# Mutations in a minibinder against halobacterial NusA

The target is the probable transcription termination protein NusA from Halobacteria, possibly a single domain of it.

Target sequence: MTLRLTEEEMRYMSLFERMTDAVVRDCIEHDDTVVFVVDSGEMGKAIGKGGANIDRVRRSIDREVEVVEFSDDEAEFVANAFQPAAIEEVEVVDENGGKVAYVDVDDTDKGLAIGKEGENIAKAKELARRHYEFDDIVLS

Starting binder sequence: MSEEAAEEARALINIMLNHARRGASEEVLRQFAKVIAKYLKKPEGRKVMEEALREFYEKHGEEAIEYIEIFLRLVKEAQ

Predicted complex (target, then binder):
């Protein structure tokens, strides 16, 4: 596990857990968005009924907030990192001494998977590197 | 120590303990320990720590002992 956290990111993690009661694993700042990774099964607590919990977090830190659910299955985690884009399949391949995820995205969701100026795929790549040491993600 | 600071310390302690249970490296755990150690300079912070460790033990039973020992060692090193 290759996590590197700033004091501000650790403070955000603390705030998130206090406000949602969800178990948080990681926090990254990506442009104007704070992305939290929560334990498997914790998305309900993270979001809250009608989005109440996540909305409270957004208001408290006055930033855009995204939540990604952790998975003990690395392919599933990569798929989760792309939400809300619909991921059809993730294939994990060892190439040239590195680990690469080949991600099959519904044609109608490719723009969403890439995101404005590539922001979403960049976020997904960083999470995959941090938690599973992926070297790259390739959309197919 | 304010109520907000105490709540922040409690959450950070739980986050570190959960990372320890997941097999996080000591390098990762030390990052949390450095921040947590700041709260432990005051008696109230140390009381929060004791409460969090007790709650963790109650939740996980004998499994918790190993992670509590790692937590205490790394926090002491950070002080």

All structures and binding effects here are model predictions, and experiments might show otherwise.

## Candidate 1: F32->M

In the predictions, F32->M appears to compromise binding. In binder helix 2, F32 rests against target L5, M10 and M13, whereas methionine reaches only M10. Binder Q31 also loses its hydrogen bond to the target's L3 backbone. A broad ring probably covers this hydrophobic patch better than a thin, flexible chain. The starting design remains the current lead.

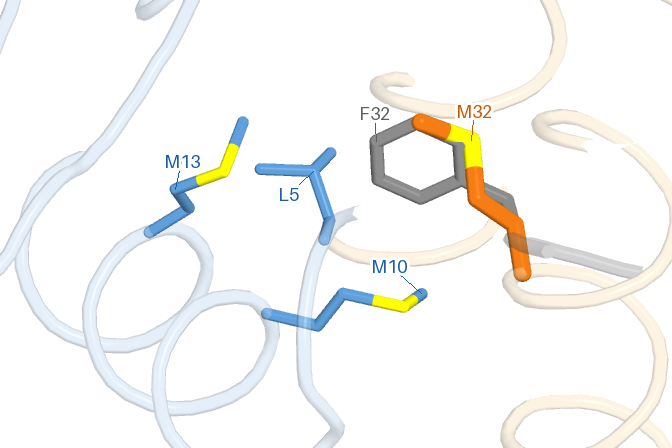
F32->M near target L5, M10 and M13, with the old side chain in gray, the new one in orange and target residues in blue. These views use one predicted model apiece and draw its polar contacts as dashes; the text counts only contacts that most of the models share.

## Candidate 2: E7->T

The E7->T variant should bind less tightly than the current lead. Binder E7, in helix 1, only grazes target S14 and R18, and the threonine variant yields no reliable pose. Threonine's poor fit to helices may contribute, but the contacts offer no explanation.

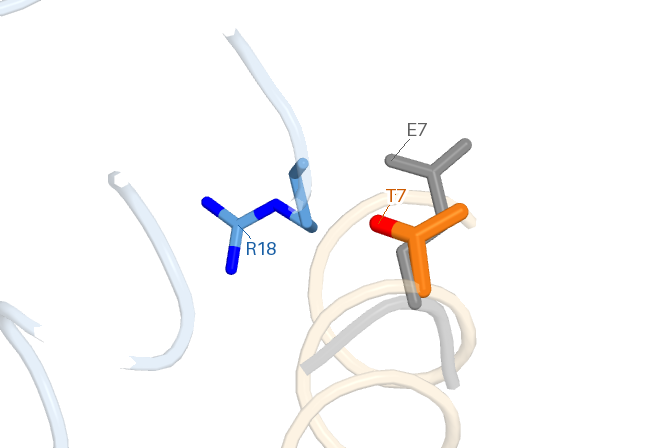
E7->T beside target R18.

## Candidate 3: V35->L

Relative to the current lead, V35->L greatly strengthens the predicted association. Valine in binder helix 2 contacts target E7 and M10; leucine keeps both and adds R11. Its extra reach plausibly buries more of the nonpolar stems of these side chains. The mutation is carried forward.

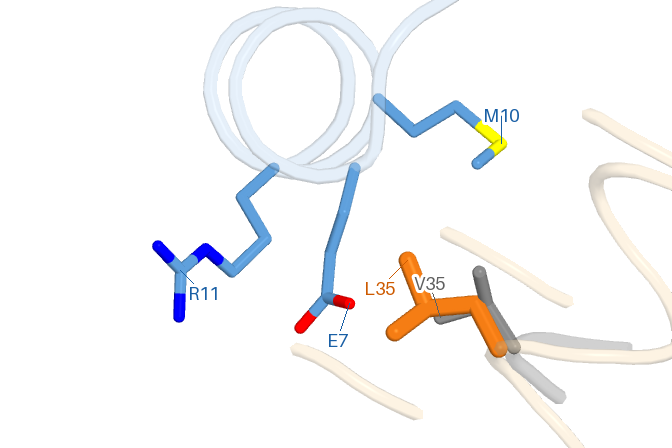
V35->L with target E7, M10 and R11.

## Candidate 4: A24->I

Modelled binding of the A24->I variant is impaired. A24 lies in the loop between binder helices 1 and 2 and makes no lasting target contact, while isoleucine merely brushes target R25. These contacts do not account for the loss, and alanine stays.

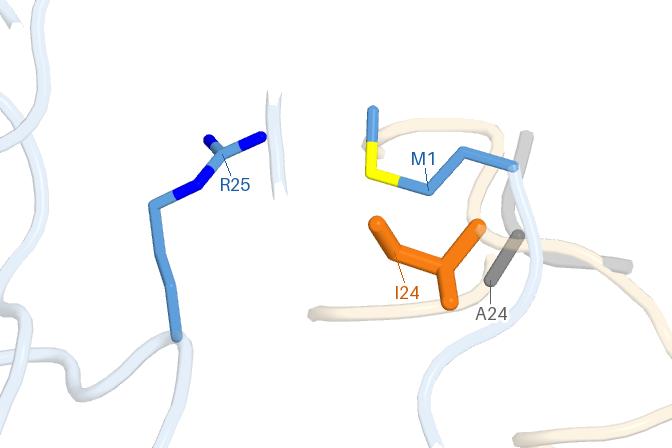
A24->I near target M1 and R25.

## Candidate 5: F32->M with L35 present

The predicted affinity of the F32->M variant comes out far behind that of the current lead. Methionine again keeps target M10 but gives up L5 and M13. Binder Q31 again loses its bond to the target's L3 backbone, and binder E8 no longer lies against target R11. Leucine at 35 evidently cannot compensate for the missing ring.

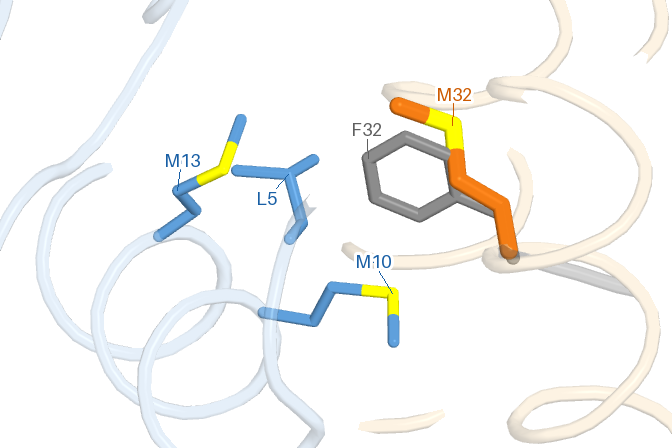
F32->M with target L5, M10 and M13.

## Candidate 6: H19->F

The H19->F change seems to help predicted binding. In binder helix 1, histidine lies against target R25 and hydrogen-bonds to its backbone. Phenylalanine gives up that bond, keeps the packing and also reaches target M13.

Elsewhere, binder S25 forms a backbone-to-backbone hydrogen bond with target M1, and binder V28 meets target L5, while the E8 packing on target R11 and the Q31 bond to target L3 drop out. Wider hydrophobic coverage and the new loop contact probably outweigh these losses. This variant becomes the current lead.

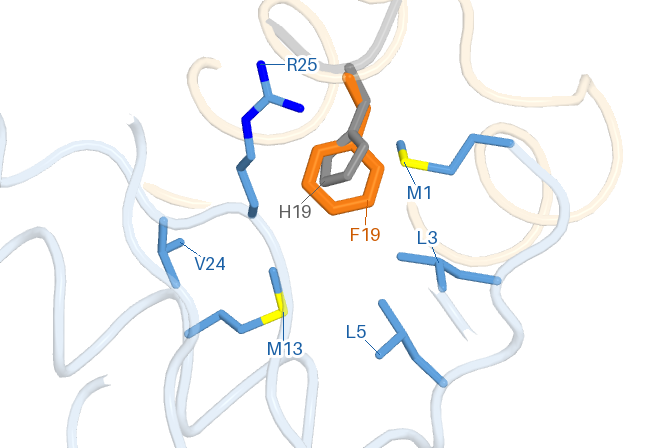
H19->F among target M1, L3, L5, M13, V24 and R25.

## Candidate 7: N18->T

By prediction, N18->T appears to be neutral. Both side chains, in binder helix 1, only skim target V23, suggesting that the position contributes little. N18 is retained.

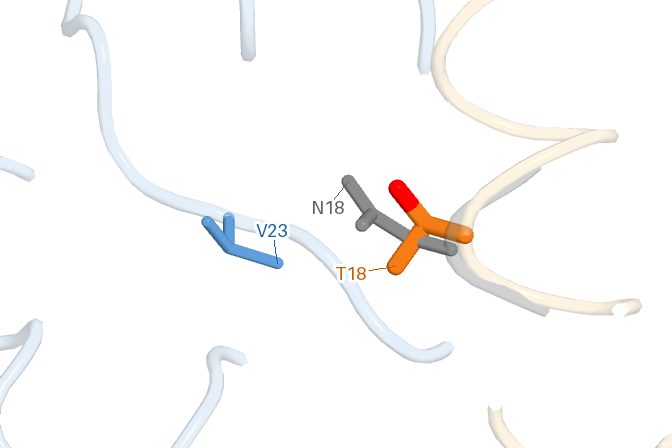
N18->T beside target V23.

## Candidate 8: E8->D

The E8->D variant is expected to bind less tightly than the current lead. E8, in binder helix 1, forms a salt bridge with target R11 and a backbone hydrogen bond with target S14. Aspartate keeps the S14 bond and adds another, and binder E7 gains a salt bridge to target R18, but the R11 contact disappears. The shorter side chain probably cannot reach R11.

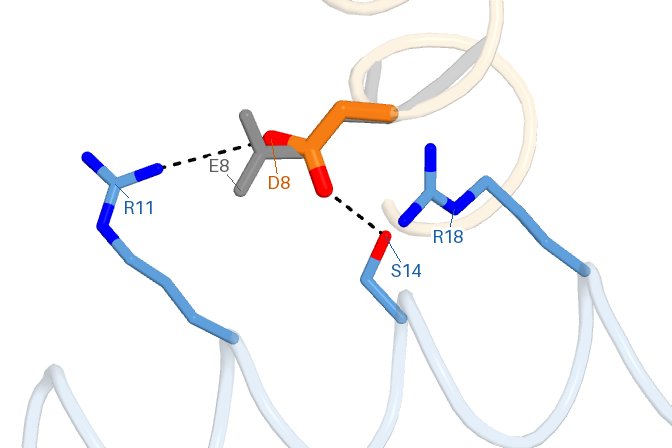
E8->D with target R11, S14 and R18.

## Candidate 9: A11->G

Relative to the current lead, A11->G strengthens the computed association. Alanine in binder helix 1 sits against target S14 and R18, whereas glycine scarcely meets S14. Its neighbours gain packing contacts: binder E7 with target R18, E8 with target R11, and I15 with target S14, although binder V28 loses target L5. Removing the methyl group may let the helix settle closer to the target, offsetting glycine's usual cost to helix stability. G11 is carried forward.

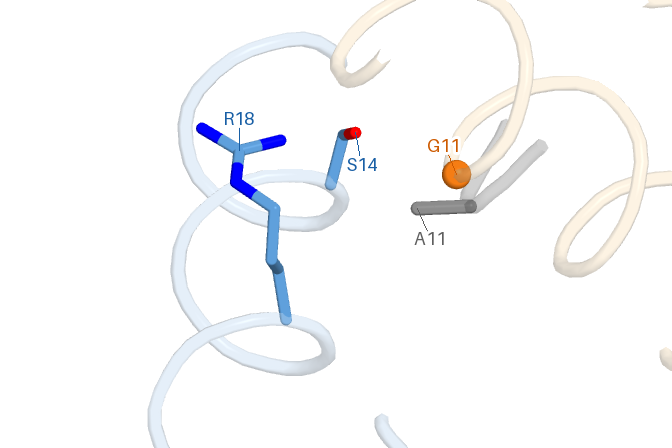
A11->G facing target S14 and R18.

## Candidate 10: L12->K

Predicted binding of the L12->K variant is severely impaired. Leucine in binder helix 1 nestles against target M10 and S14, and with lysine no dependable pose emerges. A likely cause is the cost of putting a charge against the hydrophobic M10, with target R11 nearby.

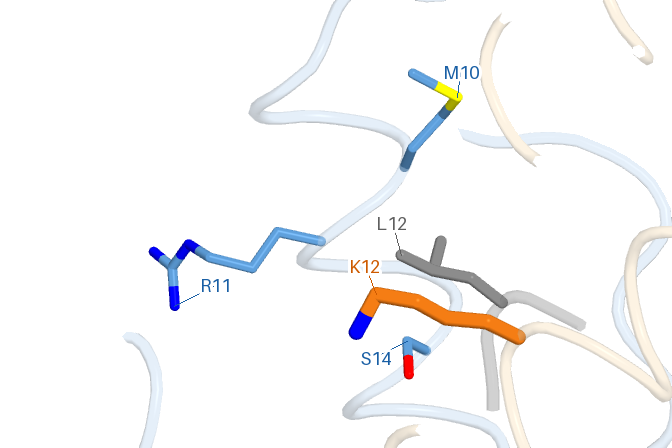
L12->K near target M10, R11 and S14.

## Candidate 11: E7->Q

The modelled affinity of the E7->Q variant comes out even with that of the current lead. Binder E7 now lies along target R18 and shares a backbone hydrogen bond with it; glutamine keeps only the packing. Given the earlier threonine result, a long, helix-friendly side chain may matter more here than charge. E7 stays.

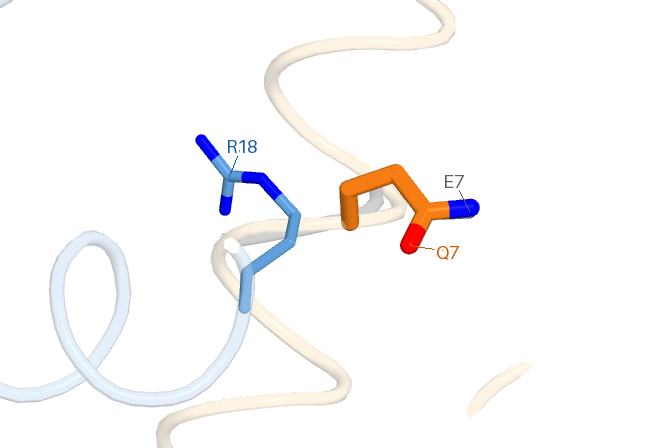
E7->Q beside target R18.

## Candidate 12: E8->K

The E8->K change seems to hurt predicted binding badly. Glutamate provides packing and a salt bridge with target R11, plus the backbone bond with target S14. Lysine loses all of these and only grazes S14, consistent with repulsion from the target's nearby arginines.

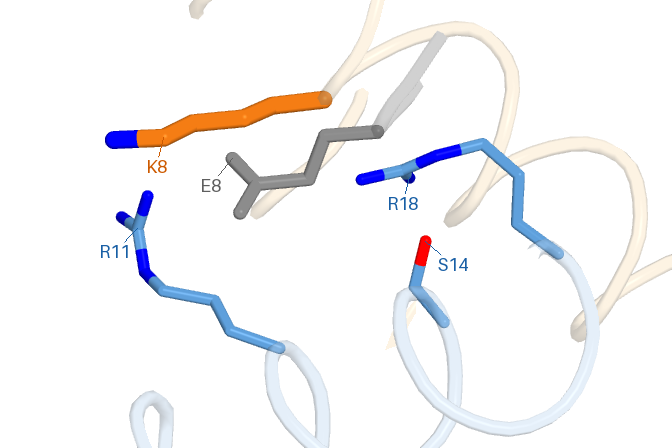
E8->K with target R11, S14 and R18.

## Candidate 13: I15->M

In the model, I15->M appears to compromise binding. I15, in binder helix 1, contacts target M13, S14, E17 and V24. Methionine misses V24, and binder R22 loses its packing on target R25. The branched, more rigid isoleucine probably fills this site better.

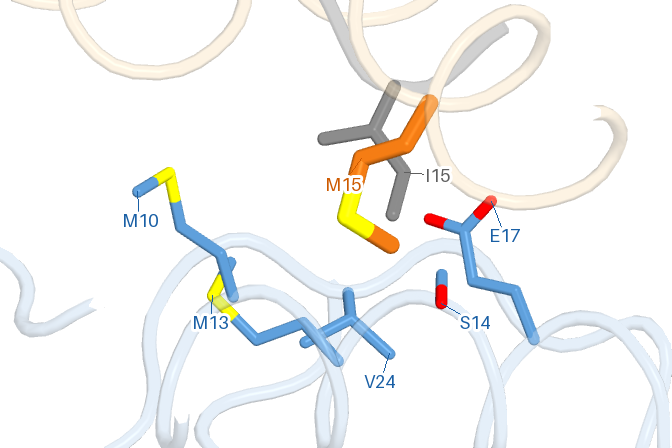
I15->M among target M10, M13, S14, E17 and V24.

## Candidate 14: A24->R

The A24->R variant should bind about as well as the current lead. Alanine in the binder loop now just reaches target M1. Arginine hydrogen-bonds to the backbone of target R25 but brings two positive charges together. Binder R22 meanwhile trades its packing on that residue for a salt bridge with target D39. Gains and losses may cancel, and A24 is kept.

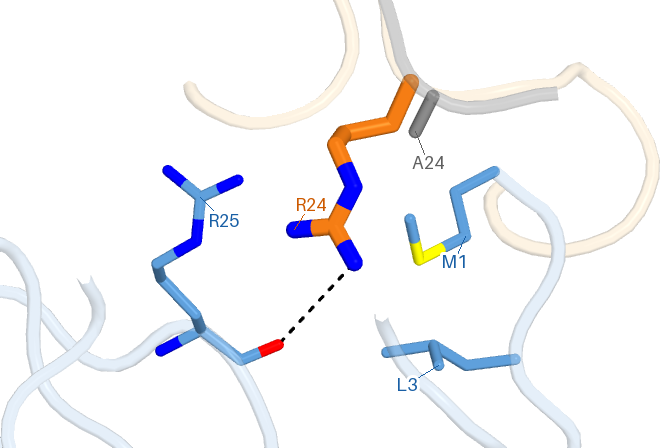
A24->R near target M1, L3 and R25.

## Candidate 15: K38->Y

Relative to the current lead, K38->Y weakens the predicted association. Lysine in binder helix 2 forms a salt bridge with target E7, while tyrosine finds no stable partner. Loss of the charge pair is the likely cause.

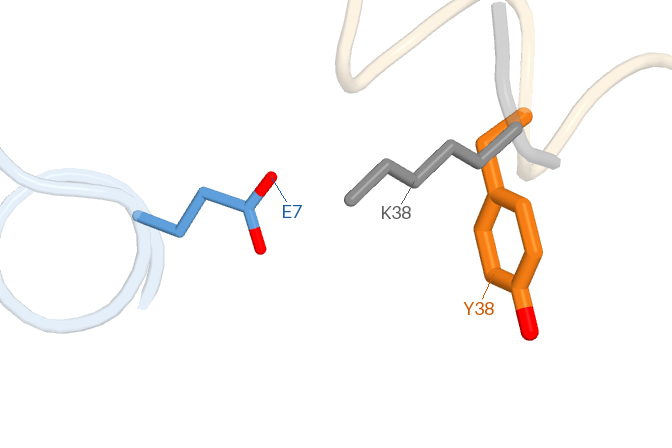
K38->Y beside target E7.

## Candidate 16: E8->M

Computed binding of the E8->M variant is essentially unchanged. Methionine cannot form the salt bridge, yet it preserves the packing on target R11 and the backbone bond with target S14. The negative charge therefore looks dispensable if the side chain can still lie along R11. The current lead keeps E8.

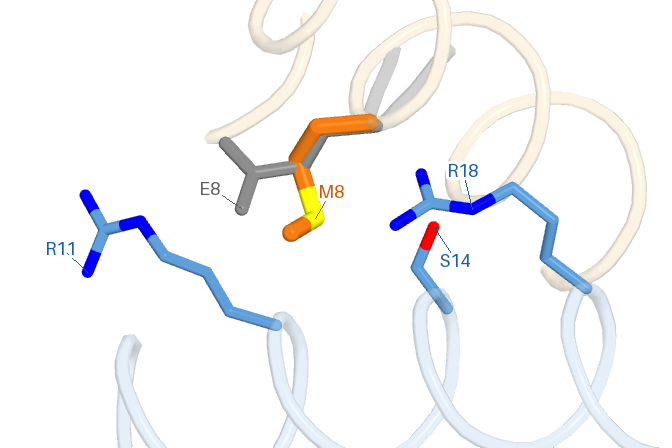
E8->M with target R11, S14 and R18.

## Candidate 17: E8->R

The predicted affinity of the E8->R variant comes out far behind that of the current lead. Arginine keeps the backbone bond with target S14 but loses both interactions with target R11, and binder S25 loses a hydrogen bond to target T2. Because uncharged methionine is tolerated and lysine is not, positive charge beside R11 is the probable liability.

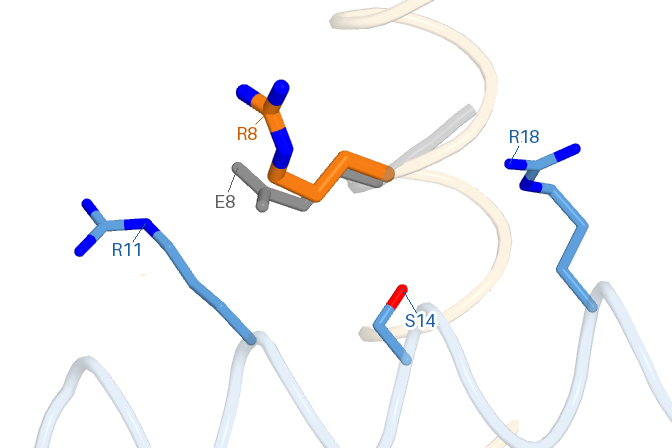
E8->R with target R11, S14 and R18.

## Final design: A11->G/H19->F/V35->L

The best design carries A11->G/H19->F/V35->L. It is predicted to bind far better than the starting design, with a confidently modelled interface.

Final binder sequence: MSEEAAEEARGLINIMLNFARRGASEEVLRQFAKLIAKYLKKPEGRKVMEEALREFYEKHGEEAIEYIEIFLRLVKEAQ

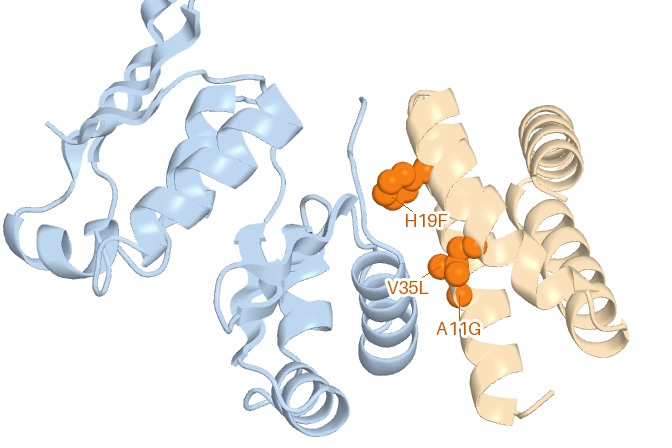
The whole final complex, with the target in pale blue, the binder in pale orange and side chains that differ from the start as orange spheres.

## What the predictions favor against this target

The predictions favor a hydrophobic core covering target L5, M10, M13 and V24. On the binder, this means aromatic rings at 19 and 32, leucine at 12 and 35, and isoleucine at 15. Glycine is preferred to alanine at 11, opposite target S14, apparently because it lets neighbouring residues approach.

Around that core, they favor lysine at binder position 38 to pair with target E7, and a long acidic or neutral side chain at 8 to lie along target R11. Glutamate and glutamine serve equally at binder position 7, beside target R18. Binder S25 and Q31 hydrogen-bond to the target's N-terminal segment and binder Y39 to target R11, although none of these positions is tested by mutation.

The binder changes to avoid, by prediction, are above all positive charge at 8 or 12 and methionine at 32. Methionine at 15, aspartate at 8, threonine at 7, isoleucine at 24 and tyrosine at 38 are also disfavored.